Student: A tyrosine stands out on a strand of this site, with a phenylalanine and a lysine nearby. It belongs to the RNA-binding protein Hfq from Blochmanniella pennsylvanica, and the binder is a nanobody, numbered sequentially along its chain.

The target is: MHKVQSLQDPFLNVLRRERVPVFIYLINGIKLQGEIESFDKFVILLRNTVNQMIYKHAISTIVPSRVVSYYVGRAGNHTTF

The starting binder is: QVQLQESGGGLVQAGGSLRLSCAASGSTGRILQMGWYRQAPGKEREFVAAIFITKRTNYRDSVKGRFTISRDNAKNTVYLQMNSLKPEDTAVYYCAADVLVGQINKQYWGQGTQVTVSS

Predicted starting complex, target first:
């Protein structure tokens, strides 16, 4: 089975590929930090001192520690954060 | 250093409204999020609402639909509009800001403002 969200999520893929430190805010207000090691449709593996698997449904917002640029899943689109 | 100044707390009857304000001053150019927490007597501090540099918002379930967080970027000020207040909303409300200092996400806190909702 093909994991469409993992293949179609350029934001997460840029963060993983470029090893951008991120802050992950959960829906309950808890803040985590690390680098995205891998992800699929349902989870993100966050590399930090304890290495955490985080279900995407528990995530409110992912904030990169620096500005990143990526192409949106439609050809030619460029988005900067 | 970032300083947070809260205002707008007070005593209100159940069903009423209050608007809290939190003004950030100091080195404020890298604020990743600003938000509100609350602590009632004998309870742990709990998350209420936040607004992020990405403009996304997040709310504790028990306040969704009643509370609205917003910001004025020109003033580095966030607001919490609290409607349909209930006695269980009684707490000290603290403003917090997450500021990026280098690669470290540092959290700053205000002094708190009391909200009391009487029946």
């Amino acid at each position: 089975m093909h994991k469409v969200q993992s293949l179609q999520d350029p934001f997460l893929n840029v963060l993983r590929r470029e090893r951008v430190p991120v802050f992950i805010y959960l829906i309950n207000g808890i803040k985590l930090q690390g680098e995205i090691e891998s992800f699929d449709k349902f989870v993100i593996l966050l590399r930090n001192t304890v290495n955490q698997m985080i279900y995407k449904h528990a995530i409110s917002t992912i904030v990169p520690s620096r500005v990143v640029s990526y192409y949106v899943g439609r050809a030619g689109n460029h988005t900067t954060f | 250093q970032v300083q947070l100044q809260e205002s707008g707390g007070g005593l209100v009857q159940a069903g009423g409204s209050l608007r809290l304000s939190c003004a950030a001053s100091g080195s404020t150019g890298r604020i990743l999020q600003m938000g509100w927490y609350r602590q009632a007597p004998g309870k742990e501090r709990e998350f209420v609402a936040a607004i992020f540099i990405t403009k996304r918002t997040n709310y504790r379930d028990s306040v969704k639909g009643r509370f609205t967080i917003s910001r004025d970027n020109a003033k580095n000020t966030v607001y919490l509009q609290m409607n349909s207040l209930k006695p269980e909303d009684t707490a000290v409300y603290y403003c917090a800001a997450d500021v990026l200092v280098g690669q470290i996400n540092k959290q700053y806190w205000g002094q708190g403002t009391q909200v009391t909702v009487s029946s």

How do they meet?

Tutor: The structures and outcomes here are all computed, and none has been measured. That tyrosine, target Y25, touches binder Q33, F52, D98 and N105. The binder's CDR3 loop covers target F23 and K31, while CDR2 lies against target I27, S60 and T61. Each mutant is compared with the parent sequence, meaning the best design so far.

Student: Binder Q33 in CDR1 rests on target Y25, while binder N105 touches target F23 and K31 and hydrogen-bonds to Y25 and K31. Does Q33M+N105S leave binding unchanged?

Tutor: Yes, predicted binding is about the same, so the parent sequence stays. M33 still rests on Y25, and S105 keeps the F23 contact and the K31 bond but loses the bond to Y25. A small polar residue seems tolerable there, though the edits could offset each other.

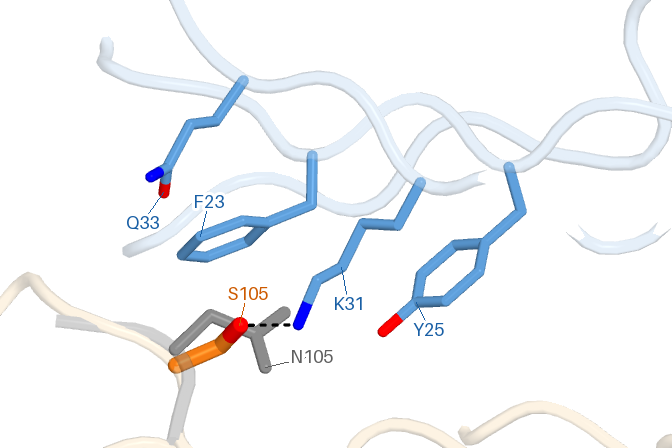
Binder N105S beside target F23, Y25 and K31, with the old side chain gray, the new one orange and target residues blue. Throughout, dashed lines are the polar contacts of just the one model drawn; the text counts only contacts that most of the models share.

Student: Binder Q107 in CDR3 only grazes target K31, and binder Q33 lies on target Y25. Is binding worse or better with Q33M+Q107T?

Tutor: Better, by prediction, and this mutant becomes the parent sequence. M33 keeps the contact with Y25, and T107 hydrogen-bonds to K31. The threonine hydroxyl plausibly suits the lysine's amino group, and methionine the aromatic ring, but neither edit can take the credit alone.

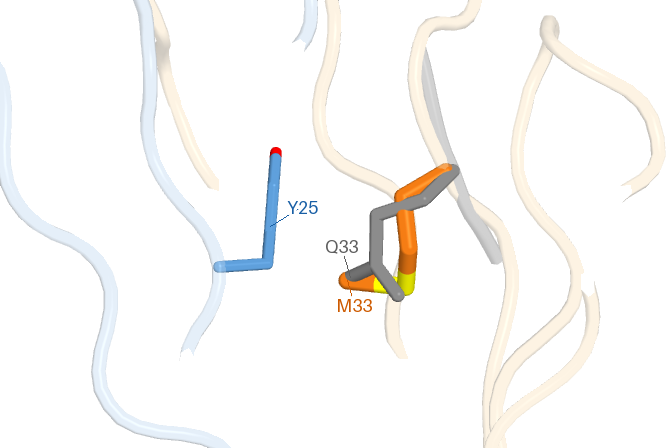
Binder Q33M beside target Y25.

Student: Binder N58 in CDR2 hydrogen-bonds to the backbone of target I27 and sits against I27 and S60. True or false: with N58L, the binder no longer binds as well as the parent sequence.

Tutor: True, it is predicted to bind far less well. L58 still touches I27 and S60, but the backbone bond is gone. Leucine is close to asparagine in size and lacks its amide, so filling the space is probably not enough.

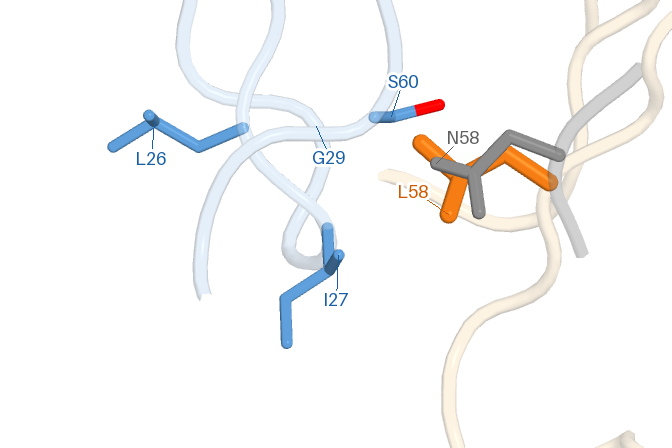
Binder N58L among target L26, I27, G29 and S60.

Student: Binder T54 in CDR2 hydrogen-bonds to target T61, as binder N58 does to the target's I27 backbone. Up, down or flat: how does T54G+N58L affect binding?

Tutor: Down, in the prediction. G54 has no stable contact with the target, and L58 again touches I27 and S60 without bonding. Both edits remove a polar link, but N58L is harmful alone, so the glycine may not be to blame.

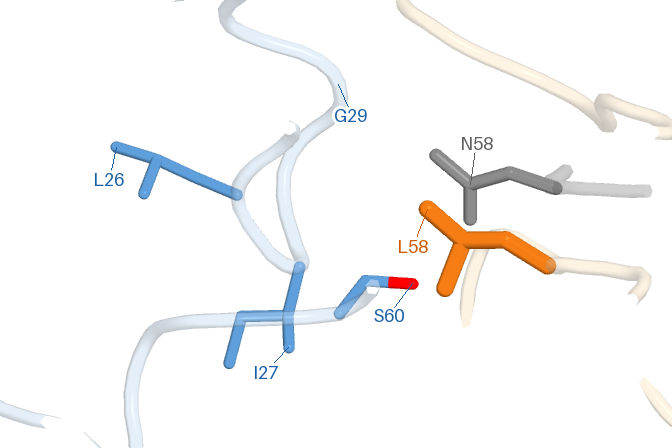
The binder's N58L edit, with target L26, I27, G29 and S60.

Student: Binder R56 in CDR2 bonds to the backbone of target S60, and binder T107 to target K31. How does R56M+T107V alter recognition of the target?

Tutor: Modelled recognition worsens. M56 leans on target T61, V107 hardly reaches K31, and binder N105 loses its bond to target Y25. Trading hydrogen-bonding groups for nonpolar ones is the likely cost, though the share of each edit is unclear.

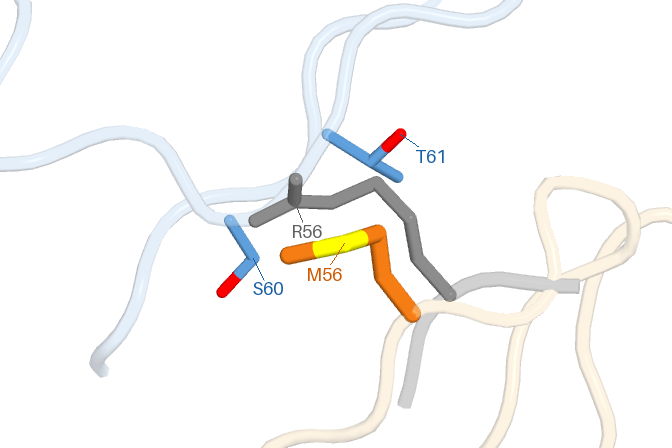
Binder R56M near target S60 and T61.

Student: Binder R30 in CDR1 only brushes target P64, S65, R66, V67 and F81. Does R30K leave binding unchanged?

Tutor: Yes, computed binding is roughly unchanged, and the parent sequence keeps R30. K30 makes no lasting contact with the target. The edit preserves the positive charge, and such faint contacts presumably leave little to lose.

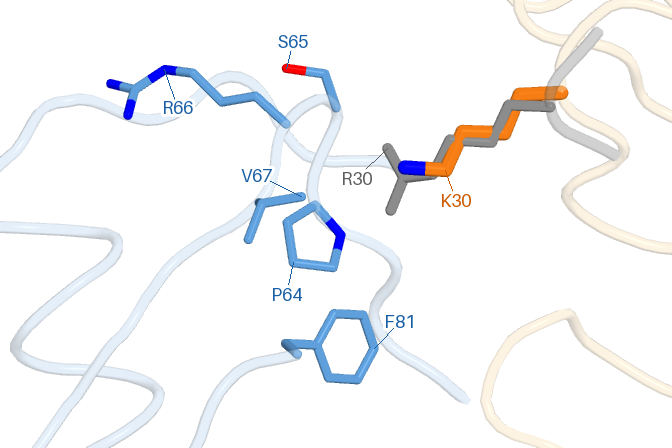
Binder R30K with target P64, S65, R66, V67 and F81.

Student: Binder F52 in CDR2 lies against target Y25 and T61. Is binding worse or better with F52N?

Tutor: Far worse, according to the prediction. The mutant cannot be placed reliably on the target, so there are no new contacts to describe. A small amide probably cannot replace the broad nonpolar surface that phenylalanine offers the tyrosine.

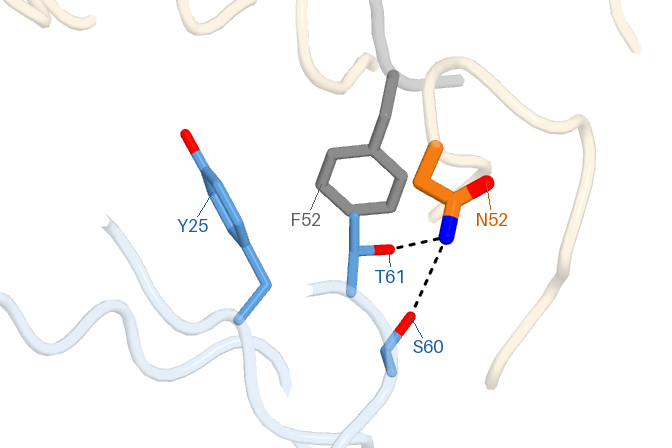
Binder F52N with target Y25, S60 and T61.

Student: Binder R56 still bonds to the backbone of target S60. True or false: with R56N, the binder falls short of the parent sequence.

Tutor: False; it is expected to bind better, and R56N joins the parent sequence. N56 nestles against target T61 and hydrogen-bonds to it. The earlier methionine also touches T61 but makes no such bond, which suggests that a short polar side chain suits this spot.

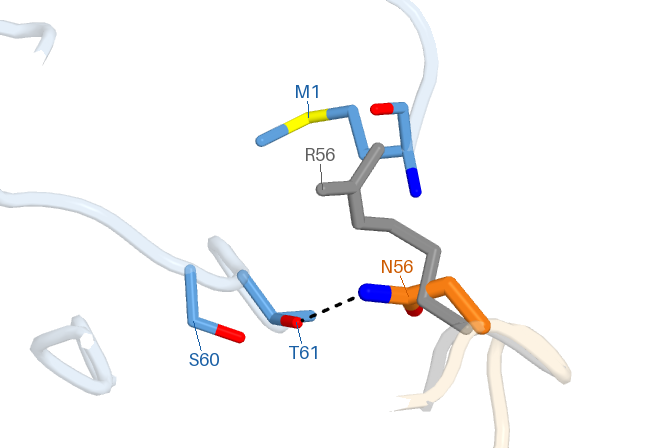
Binder R56N beside target S60 and T61.

Student: Binder N56 now touches target T61 and bonds to it. Up, down or flat: what does N56L do to binding?

Tutor: Predicted binding goes down, so N56 stays. L56 only skims target S60 and T61, and binder R30 loses a bond that it makes to the backbone of target S65 in this parent sequence. The result supports the idea that the amide matters here more than bulk.

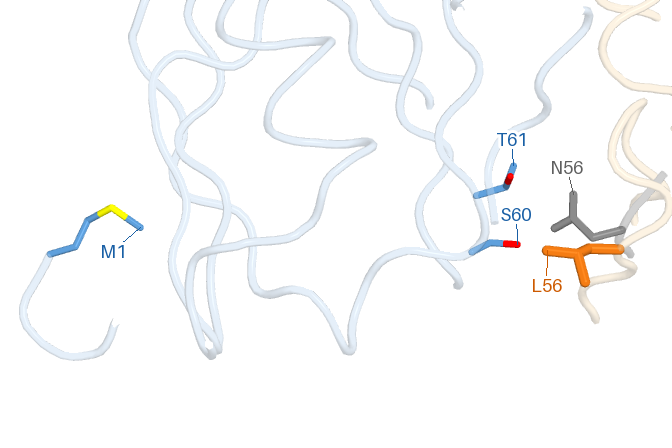
Binder N56L beside target S60 and T61.

Student: With N56 in place, binder N58 still bonds to the backbone of target I27 and touches I27 and S60. How does N58L alter recognition in this setting?

Tutor: Recognition is predicted to worsen. L58 stays against I27 and S60 without the bond, binder framework residue F47 parts from target N28, and binder R30 loses its bond to target S65. An improved neighbour apparently cannot make up for the missing amide.

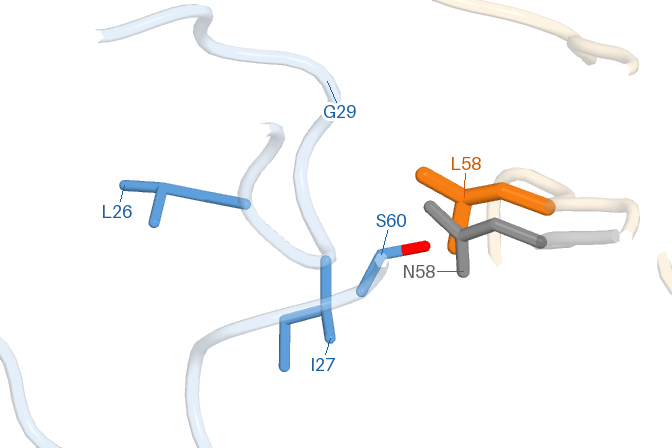
Binder N58L shown against target L26, I27, G29 and S60.

Student: Binder L32 in CDR1 sits against target F23 and V63. Does L32K leave binding unchanged?

Tutor: No, computed binding drops sharply. K32 keeps V63 but loses F23, and other contacts go too, including the bond from binder N105 to target K31. F23 and V63 form a nonpolar patch, where a charged amino group would likely give up water and get little in return.

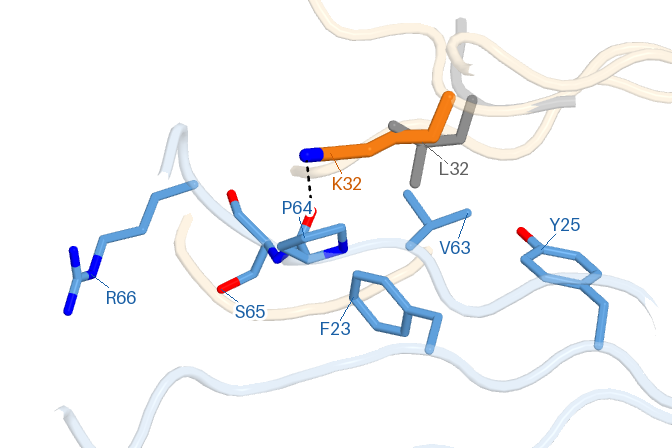
Binder L32K with target F23, Y25, V63 and their neighbours.

Student: Binder N105 touches target F23 and K31 and bonds to Y25 and K31. Is binding worse or better with N105D?

Tutor: Worse, as modelled. D105 keeps F23 and forms a salt bridge with K31, but the Y25 bond disappears, as does the bond from binder T107 to K31. Binder D98 already pairs with that lysine, so another negative charge may disturb more than it adds. Aspartate also lacks the side-chain hydrogen-bond donor of asparagine.

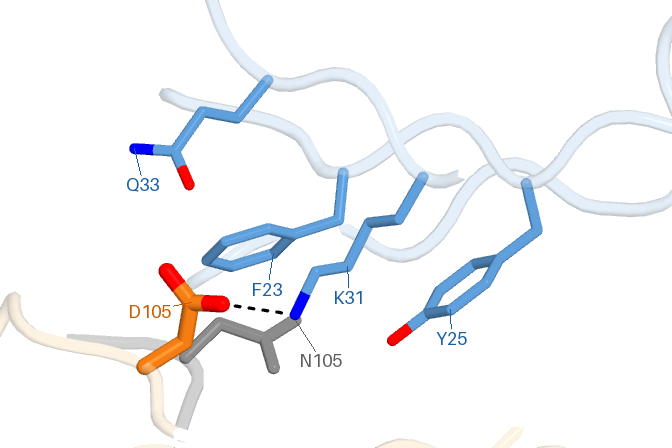
Binder N105D beside target F23, Y25 and K31.

Student: Take binder N58, set against target I27 and S60 and bonded to the I27 backbone. True or false: N58R binds less well than the parent sequence.

Tutor: True, predicted binding is weaker. R58 scarcely meets I27 and S60, binder F47 leaves target N28 and G29, and binder M33 leaves target Y25. Binder R30 gains contacts along target P64 to R66, which suggests that the long arginine at 58 shifts the binder. Being polar seems insufficient without the fit.

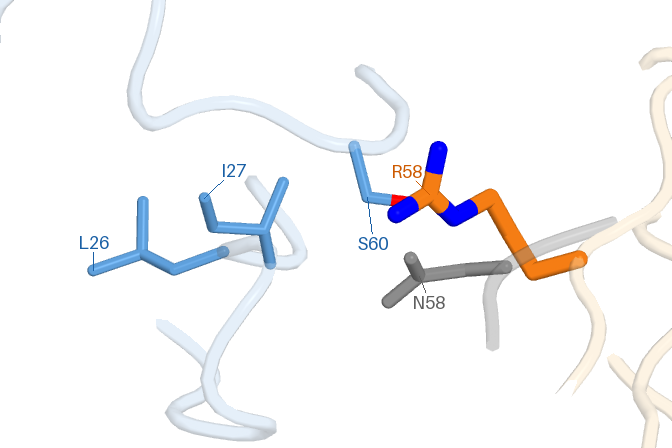
Binder N58R near target L26, I27 and S60.

Student: In the current parent sequence, binder T54 rests on target F81. Up, down or flat: how does T54Q affect binding?

Tutor: Up, by prediction, and T54Q is carried into the parent sequence. Q54 hydrogen-bonds to the backbone of target I62. Glutamine's extra length probably lets its amide reach this strand, which may be a steadier partner than F81 at the end of the chain.

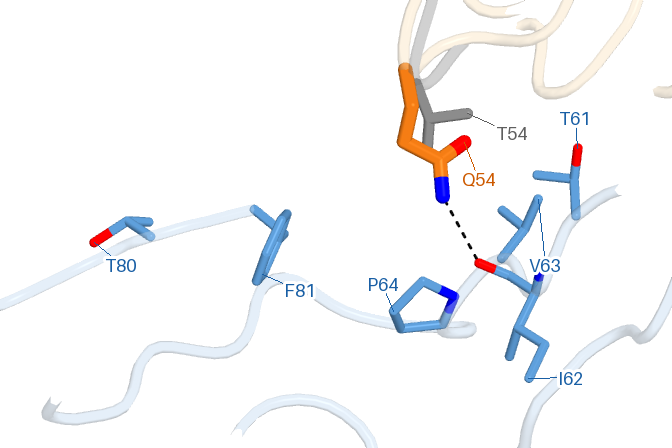
Binder T54Q with target T61, I62, V63 and F81.

Student: Binder N58 keeps its bond to the target's I27 backbone and its contacts with I27 and S60. How does N58V alter recognition?

Tutor: Computed recognition worsens greatly. V58 has only a glancing contact with S60, and binder F47 loses target N28 and G29. Valine's short, branched side chain cannot hydrogen-bond, so it likely sacrifices both the fit and the backbone link.

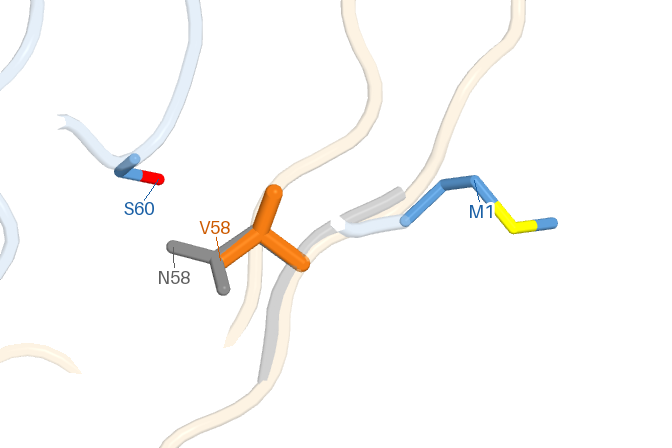
Binder N58V near target M1 and S60, with the old binder laid onto the new pose.

Student: Binder Q54 bonds to the backbone of target I62, and binder N105 bonds to target Y25 and K31 while touching F23. Does Q54I+N105L leave binding unchanged?

Tutor: No, binding is predicted to fall a long way. I54 lies against target T61 and L105 against F23, with the hydrogen bonds gone at both positions. Nonpolar contact seems a poor substitute, although this mutant cannot show which edit costs more.

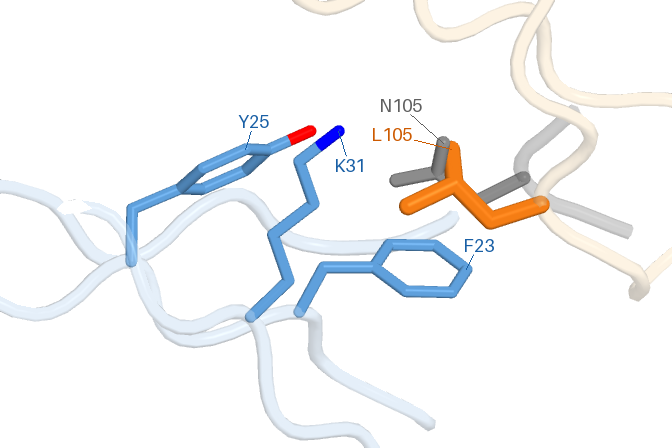
Binder N105L beside target F23, Y25 and K31.

Student: Binder L100 in CDR3 touches target F23 and S65, and binder N105 engages target F23, Y25 and K31. Is binding worse or better with L100F+N105H?

Tutor: Much worse, in the prediction. F100 keeps the same partners as leucine, but H105 retains only F23. Losing the bonds to Y25 and K31 is a plausible cause, yet the larger ring at 100 could contribute, since neither edit appears alone.

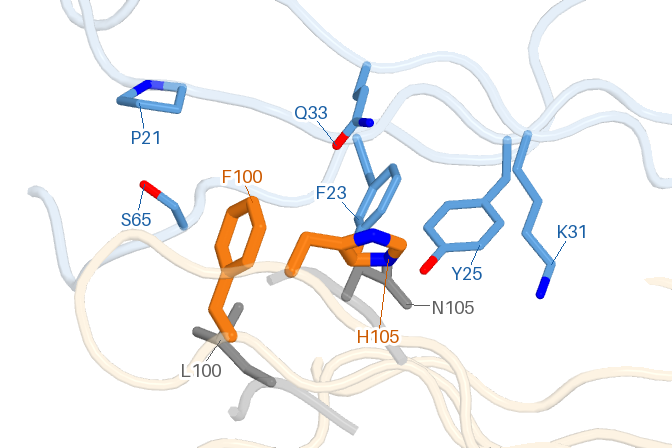
Binder L100F+N105H with target F23, Y25, K31 and S65.

Student: Binder V101 in CDR3 has no consistent contact with the target. True or false: with V101R, the binder no longer binds as well as the parent sequence.

Tutor: False; it is expected to bind about as well, and the parent sequence keeps V101. R101 finds no steady partner either, which probably explains why so large a change in size and charge matters so little.

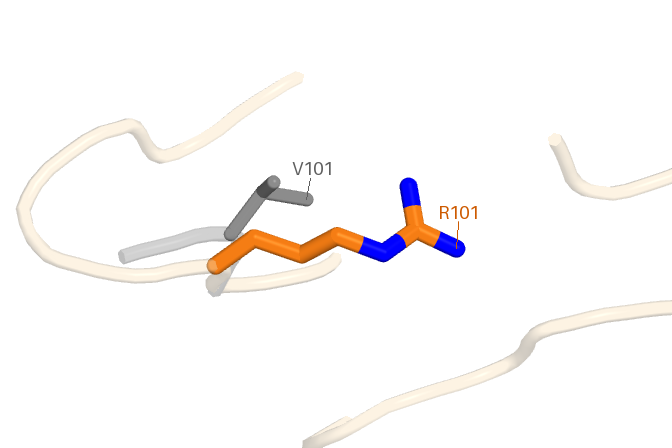
Binder V101R, with no target residue close enough to be drawn.

Student: Which design comes out best overall?

Tutor: The one carrying Q33M+T54Q+R56N+Q107T. It is predicted to bind far better than the starting binder, and its interface is modelled with confidence.

Its sequence is: QVQLQESGGGLVQAGGSLRLSCAASGSTGRILMMGWYRQAPGKEREFVAAIFIQKNTNYRDSVKGRFTISRDNAKNTVYLQMNSLKPEDTAVYYCAADVLVGQINKTYWGQGTQVTVSS

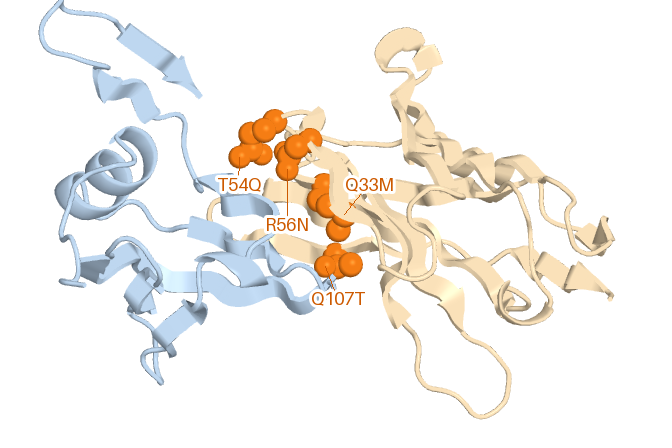
The whole final complex, with the target pale blue, the binder pale orange and the side chains that differ from the start as orange spheres.

Student: What does this target want from a binder?

Tutor: The predictions favor a nonpolar centre bordered by well-fitted hydrogen bonds. In the centre, binder F52 and M33 cover target Y25, while binder L32 and L100 cover target F23. The evidence is strongest for an aromatic ring at 52 and a nonpolar side chain at 32.

Along CDR2, they favor neutral amides of suitable length: binder Q54 for the backbone of target I62, N56 for target T61, and N58 for the backbone of target I27. In CDR3, they favor keeping binder N105 bonded to target Y25 and K31. Binder D98 and T107 also hold that lysine, though their separate contributions are untested.

The predictions argue against lysine at 32, a small polar residue at 52, leucine at 56, aspartate at 105, and leucine, valine or arginine at 58. Binder positions 30 and 101 tolerate the edits tried. Above all, avoid trading a fitted hydrogen bond for nonpolar contact alone.